Mutating a nanobody against a bacterial YCII-related domain-containing protein

Our target is a YCII-related domain-containing protein from bacteria: MSTVYIVILTYIKPLEEIDAAIPAHVEWLKKGYAEGIFLASGRRVPRNGGVILAKSESLASLEERLREDPFQRLKLATADIIPFEPSMKTERLANVF

Our starting binder is this nanobody, numbered sequentially along the chain: EVQLVESGGGVVQPGRSLRLSCAASGFSMEDSFMHWVRQAPGKGLEWIGNIDPLDNTNYNPSLKSLVTISRDDSTNTLYLQMNSLRAEDTAIYYCARSHDDFRGNLELFQSWGKGTLVTVSS

Structure prediction before any mutation:
């Protein structure tokens, strides 16, 4: 059982600026998925940010990765990271965590 | 300028298969959510499905067994494969683009093609 990270992105700029940066943000996300770090991601409801579910070797490694997010580099969103250890999960997730 | 151009429509007999194409220009399809939507005569728009930037597909449950969505990033082209066509599949078929996962929320789609007509008739 390893530590799983919930990354909460909160937009701090108008949605027009967010939307303009989404293609670059998605390109960054794809790198995280390709390396097996990101497990899921999506927009928040209501649309005021996003959430990324990540499995990283360390908090520091994840923080380094987040610094490269276009939303961070362009100061479009803040990021809060919540580490947790999944002690209960459905059987469908048994091989994910 | 973003453009989406559908092709491959026409008259086809029931039970046959048809592949529709959507050529995109002005953006890279591989970083977008790409959708197929149809409108049967006298009906509202019906979302068929999408393909996301990770190449995962999602389908309208009522159509899932009948359709397959794919894309070719090297040619910037989206495809809709339709099998075992029935008269009720007669519709104008549109491709569309969105910036985010707005599954089924058609008013939030950023760009639409002009559509291609498919007529399933004996």
């Amino acid at each position: 059982m390893s530590t799983v990270y919930i990354v909460i992105l909160t937009y701090i700029k108008p949605l027009e600026e967010i939307d303009a940066a989404i293609p670059a943000h998605v390109e960054w996300l794809k790198k995280g998925y390709a390396e097996g770090i990101f497990l899921a991601s999506g927009r928040r409801v209501p649309r005021n940010g996003g959430v990324i579910l990540a499995k990283s070797e360390s908090l520091a490694s994840l923080e380094e990765r987040l610094r490269e997010d276009p939303f961070q580099r362009l100061k479009l969103a803040t990021a809060d990271i919540i580490p947790f250890e999944p002690s209960m999960k459905t059987e469908r997730l048994a091989n994910v965590f | 300028e973003v453009q989406l151009v559908e092709s491959g429509g026409g008259v086809v007999q029931p039970g046959r298969s048809l592949r529709l194409s959507c050529a995109a220009s002005g953006f890279s399809m591989e970083d977008s959510f790409m959708h197929w939507v149809r409108q049967a005569p006298g009906k509202g728009l019906e979302w068929i499905g999408n393909i996301d930037p990770l190449d995962n597909t999602n389908y309208n449950p009522s159509l899932k067994s009948l359709v397959t969505i794919s894309r070719d990033d090297s040619t910037n082209t989206l495809y809709l494969q339709m099998n075992s066509l029935r008269a009720e599949d007669t519709a104008i078929y549109y491709c569309a683009r969105s910036h985010d996962d707005f599954r089924g929320n058609l008013e939030l789609f950023q760009s639409w093609g002009k559509g291609t007509l498919v007529t399933v008739s004996s």

Every structure and binding outcome here is a computed prediction, not a measurement.

We begin with L54T, in the binder's CDR2 loop. For this variant, predicted binding to the target deteriorates. Leu54 rests against the target's Tyr33, and with threonine there the binder has no reliable placement. Threonine is shorter and more polar, so it probably covers an aromatic ring less well. We keep leucine.

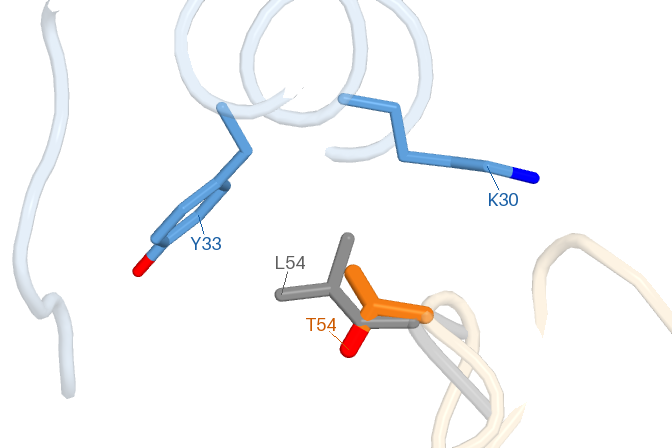
Here is L54T beside the target's Lys30 and Tyr33, with the old side chain in gray, the new one in orange and target residues in blue. Dashes in these pictures mark polar contacts in a single prediction; the text follows the consensus of the predictions, so the two can differ.

Next door in CDR2 comes P53Q, and the computed verdict is that binding worsens. Pro53 lies against the target's Val26, while the glutamine variant finds no clear way to dock. A compact, rigid ring plausibly suits that nonpolar spot better than a flexible amide does. Proline stays.

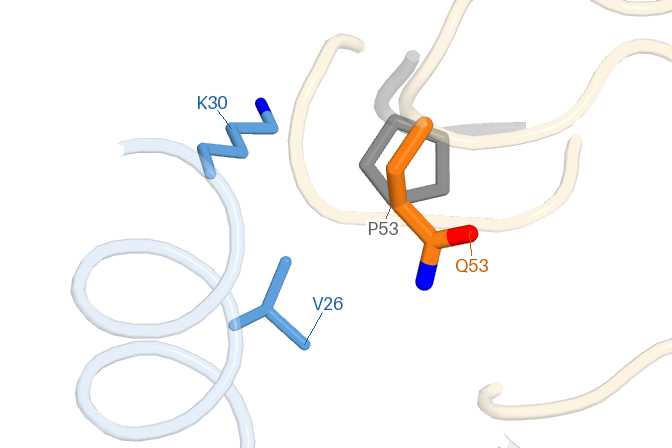
P53Q is shown with the target's Val26 and Lys30.

As a result of D100E, in CDR3, predicted affinity decreases. Asp100 sits against the target's Arg43. Glutamate keeps the negative charge and adds just one carbon, yet the complex becomes uncertain, which suggests that reach matters here as well as charge. We stay with the starting design.

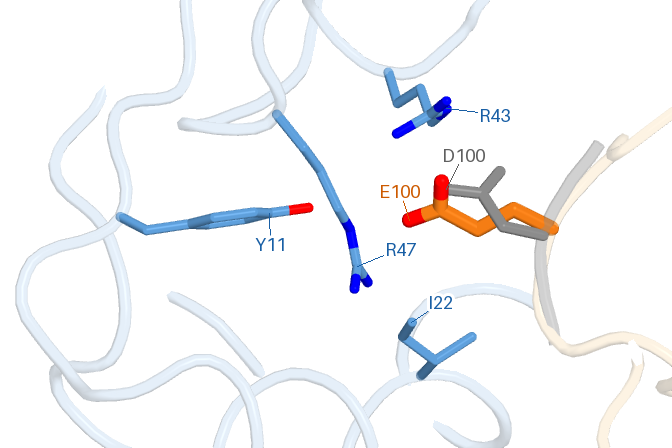
D100E appears among the target's Tyr11, Ile22, Arg43 and Arg47.

The modelled outcome of D31L, in CDR1, is an improvement. Asp31 forms a salt bridge with the target's Lys30, but it also lies near the negative charge of the target's Glu27. Leucine gives up the bridge and settles against Pro23, Val26 and Glu27 on the target helix. Meanwhile, that same Lys30 gains a salt bridge to the binder's Glu30 and a backbone hydrogen bond with its Pro53. My reading is that we trade repulsion for nonpolar contact while the lysine finds other partners. We carry D31L forward.

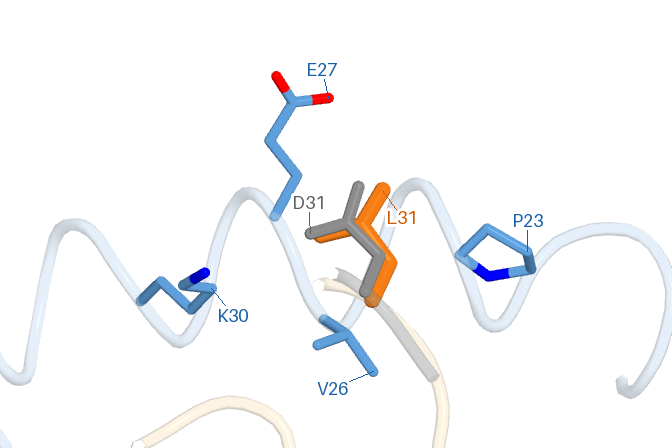
D31L faces the target's Pro23, Val26, Glu27 and Lys30.

Now take E30Y, P53D and F102A together, one in each CDR loop. The prediction is strongly unfavorable relative to the best design so far. Tyrosine cannot keep Glu30's salt bridge to the target's Lys30, aspartate brings charge toward its Val26, and alanine removes the ring lying on its Arg43. No convincing complex emerges, and we cannot divide the blame.

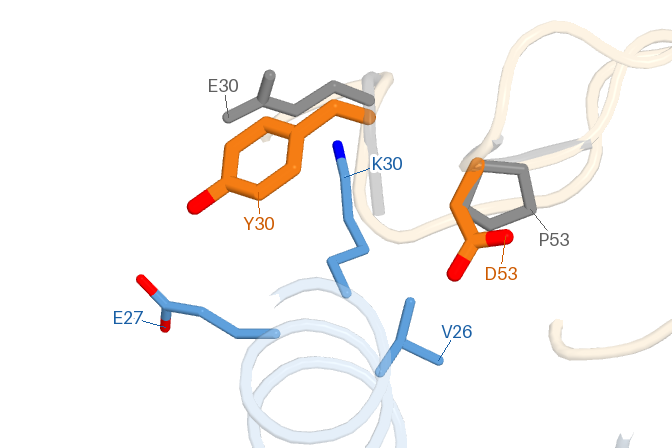
P53D and E30Y are drawn with the target's Val26, Glu27 and Lys30.

The next step combines E30Q, L31I and F102T, which I'd call a heavy loser for predicted binding. The binder loses a charge facing the target's Lys30, changes its branching against the helix, and gives up the aromatic ring on the target's Arg43. Any of these might explain why its position becomes unclear. We drop all three.

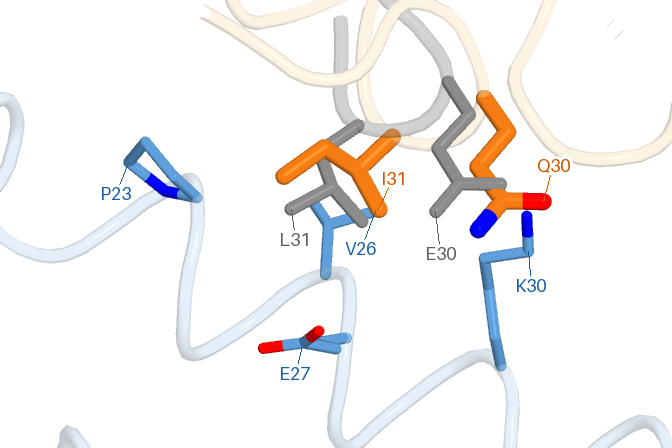
L31I and E30Q appear beside the target's Pro23, Val26, Glu27 and Lys30.

For the variant with E30D, L31M and L54F, binding is expected to deteriorate sharply. Each mutation keeps its chemical class: acidic toward the target's Lys30, nonpolar toward its Pro23 and Val26, and nonpolar toward its Tyr33. Still, the binder cannot be placed with confidence. Shape may be the problem, though we cannot say where.

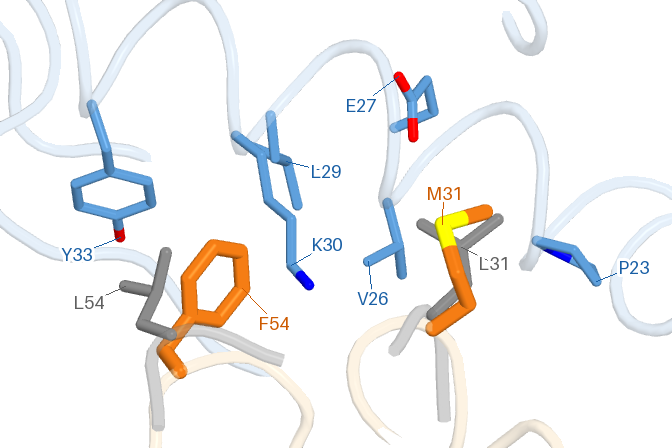
L54F and L31M are shown along the target stretch from Pro23 to Tyr33.

With H99Y, in CDR3, the computed verdict is improved binding. His99 touches the target's Asp19 and Ile22, and tyrosine touches the same residues. The larger ring may cover them more fully, but the contacts alone don't explain the gain. The best design so far now carries D31L and H99Y.

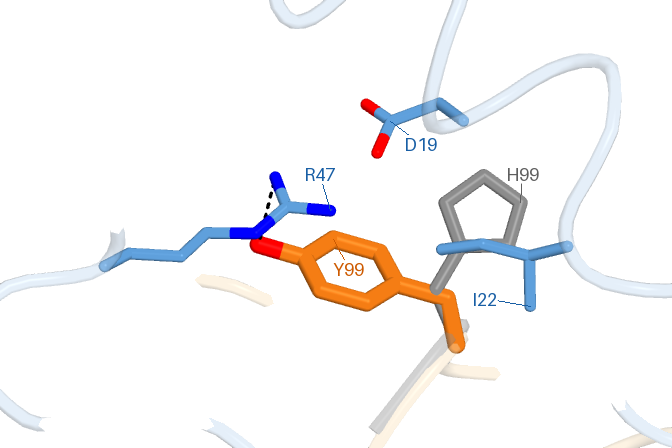
H99Y is shown with the target's Asp19, Ile22 and Arg47.

As a result of P53L, predicted affinity falls steeply. Pro53 provides both the contact with the target's Val26 and a backbone hydrogen bond to its Lys30, and leucine yields no dependable arrangement. Since leucine is also nonpolar, I infer that proline's compact shape or its restraint on the loop is what counts.

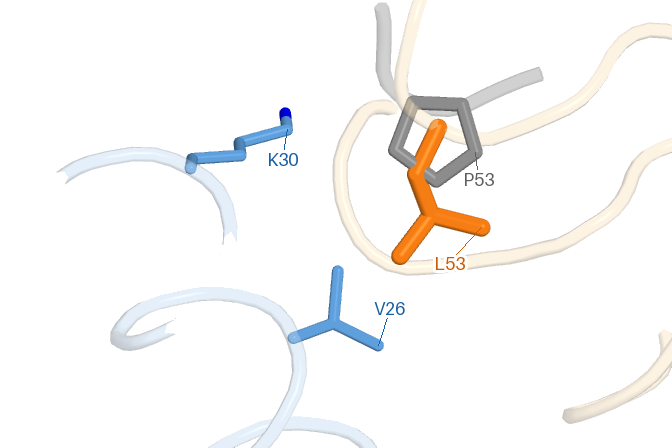
P53L appears next to the target's Val26 and Lys30.

The modelled outcome of E30W, back in CDR1, is a large loss. Glu30 holds the target's Lys30 through a salt bridge and a backbone hydrogen bond. Tryptophan is bulky and uncharged, and either property could be why the docking is left unresolved. We keep glutamate.

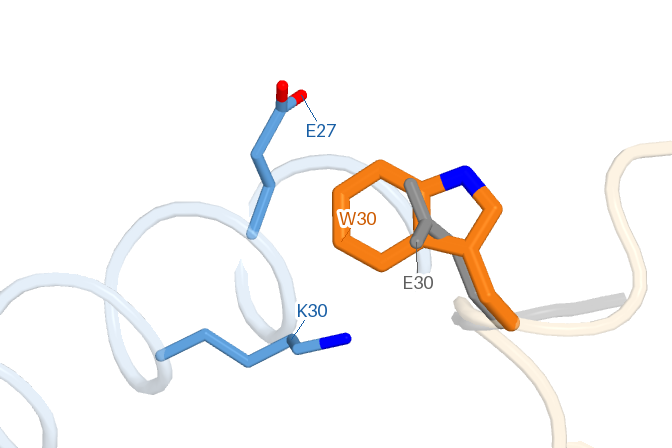
E30W is drawn with the target's Glu27 and Lys30.

Next come L31Y, S32D and Y99H together, and the prediction is unfavorable. Tyr31 keeps leucine's helix contacts and also reaches the target's Lys30. Asp32, like the serine before it, makes no lasting contact, and His99 still meets the target's Asp19 and Ile22. Undoing H99Y probably costs something, but this step doesn't separate the effects.

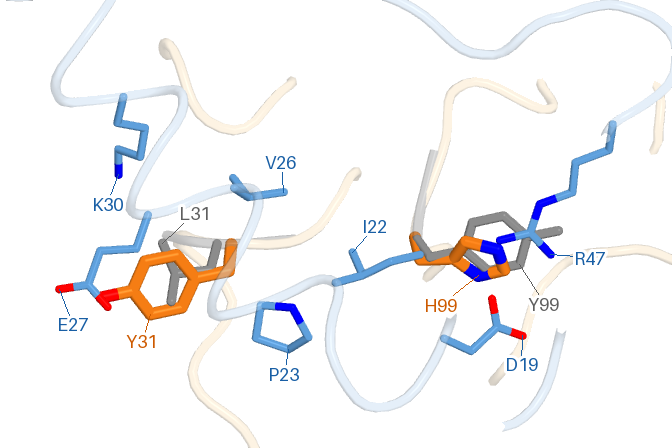
L31Y and Y99H are shown with target residues including Asp19, Ile22, Pro23, Val26, Glu27 and Lys30.

I'd call the next mutation, P53E, a big loser for modelled binding. It puts a flexible, charged side chain where proline meets the target's nonpolar Val26, and no trustworthy complex results. Polar, nonpolar and charged replacements have now all fared worse, which again points to proline's geometry.

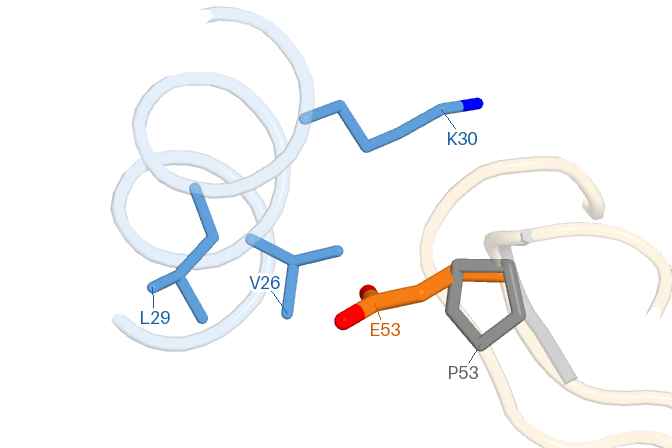
P53E appears with the target's Val26, Leu29 and Lys30.

For the R97Y variant, at the base of CDR3, predicted binding persists about unchanged. Neither side chain steadily touches the target. Elsewhere, the binder's Asp101 gains a backbone hydrogen bond to the target's Arg43, while Glu30 loses its salt bridge to the target's Lys30. Those shifts may offset each other, and we retain Arg97.

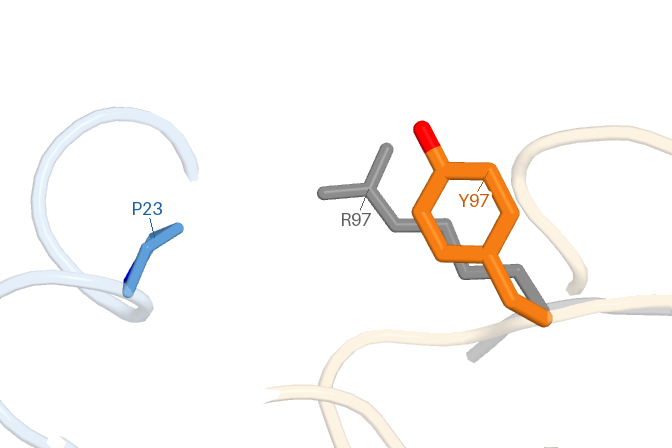
R97Y is shown with the target's Pro23.

On L31F, the computed verdict is worsened binding. Like leucine, phenylalanine lies against the target's Pro23, Val26 and Glu27, and it extends to Lys30 as tyrosine does. So touching more of the target need not help. Perhaps an aromatic ring crowds the lysine that neighboring binder residues hold. Leu31 stays.

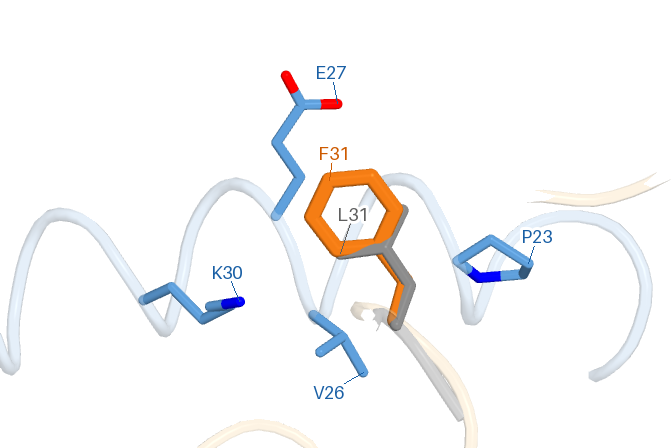
L31F faces the target's Pro23, Val26, Glu27 and Lys30.

As a result of L54I, D101L and F102I together, expected affinity drops greatly. Beforehand, Leu54 leans on the target's Tyr33, while Phe102 lies on its Arg43 and Asp101 only grazes that arginine. Afterward, the binder has no settled position. Altered branching, lost charge or the missing ring could each contribute, and we adopt none of them.

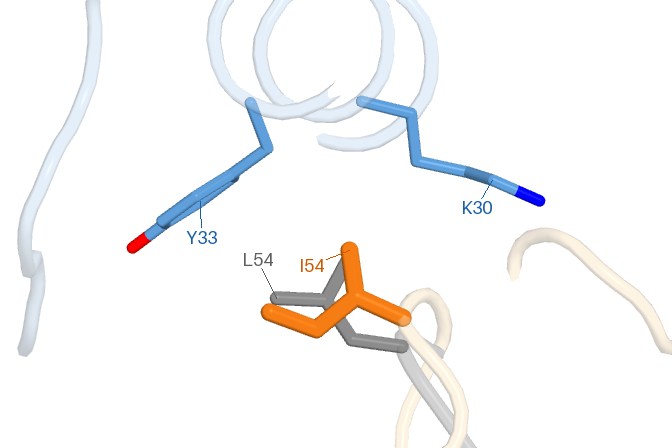
L54I is drawn beside the target's Lys30 and Tyr33.

The modelled outcome of combining E30D, S32F and F102Y is an improvement. Asp30 preserves the salt bridge and backbone hydrogen bond to the target's Lys30, and Tyr102 keeps a ring on its Arg43. In CDR1, Phe32 reaches the target's Pro23, where serine had no steady contact, although Leu31 loses touch with the target's Val26. Aromatic rings often pair well with proline, but no variant isolates that contribution. All three mutations join the best design so far.

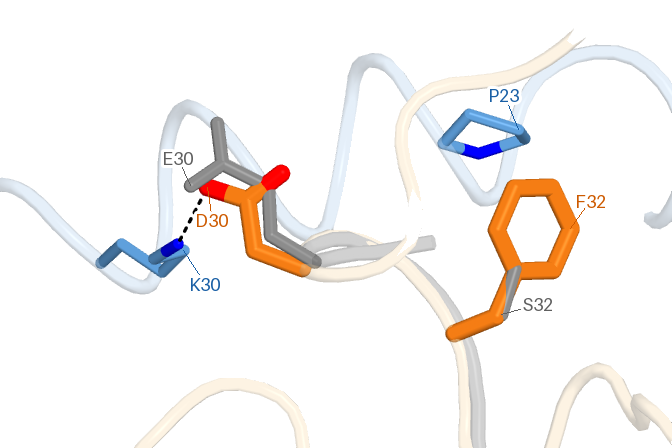
E30D and S32F appear with the target's Pro23 and Lys30.

Now consider D100W, for which the prediction is strongly unfavorable. By this point Asp100 both rests against the target's Arg43 and forms a salt bridge with it. Tryptophan removes the charge, adds bulk and leaves the binding arrangement in doubt. Together with D100E, this suggests a place for a short acid, and we keep aspartate.

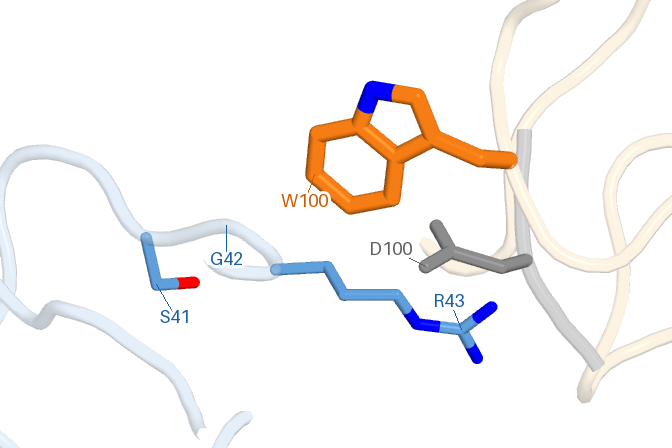
D100W is shown with the target's Ser41, Gly42 and Arg43.

I'd call L54G a severe loser for predicted binding. Glycine removes the side chain that meets the target's Tyr33 and may loosen CDR2, and no credible placement remains. As with threonine, the likely cost is lost nonpolar coverage of that ring. We keep leucine.

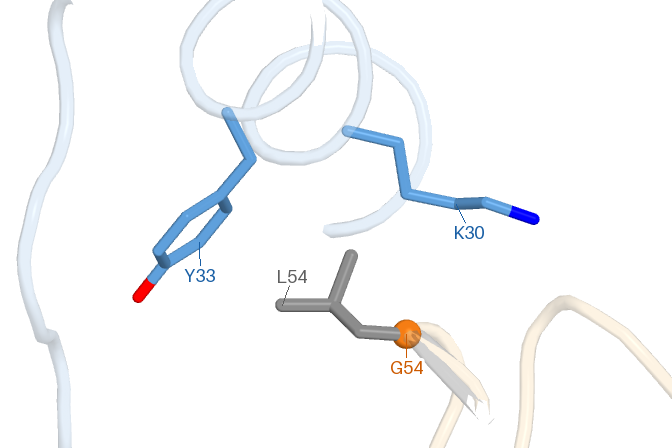
L54G appears beside the target's Lys30 and Tyr33.

The best design overall therefore carries E30D, D31L, S32F, H99Y and F102Y. It is predicted to bind far better than the start, with moderate confidence in the modelled interface.

Here is its sequence: EVQLVESGGGVVQPGRSLRLSCAASGFSMDLFFMHWVRQAPGKGLEWIGNIDPLDNTNYNPSLKSLVTISRDDSTNTLYLQMNSLRAEDTAIYYCARSYDDYRGNLELFQSWGKGTLVTVSS

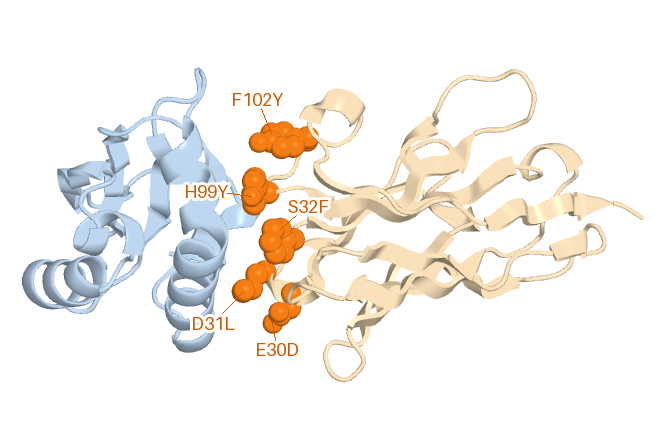
The whole final complex has the target in pale blue and the binder in pale orange, with orange spheres marking side chains that differ from the start.

So what does this target want? Along its helical surface, the predictions favor an acid at binder position 30 for the target's Lys30, and leucine at 31 against its Pro23 and Glu27. In CDR2, they favor proline at 53 on the target's Val26 and leucine at 54 on its Tyr33. In CDR3, they favor tyrosine at 99 over the target's Asp19 and Ile22, and aspartate at 100 beside its Arg43. Aromatic rings at 32, on the target's Pro23, and at 102, on its Arg43, also look useful, though that evidence comes only from combined mutations.

The predictions argue against an acid or an aromatic ring at binder position 31, uncharged bulk at 30, replacing Pro53, shrinking Leu54 and lengthening Asp100. They favor a binder that pairs the target's Lys30 and Arg43 with acids and covers the nearby nonpolar patches with side chains of closely matched size.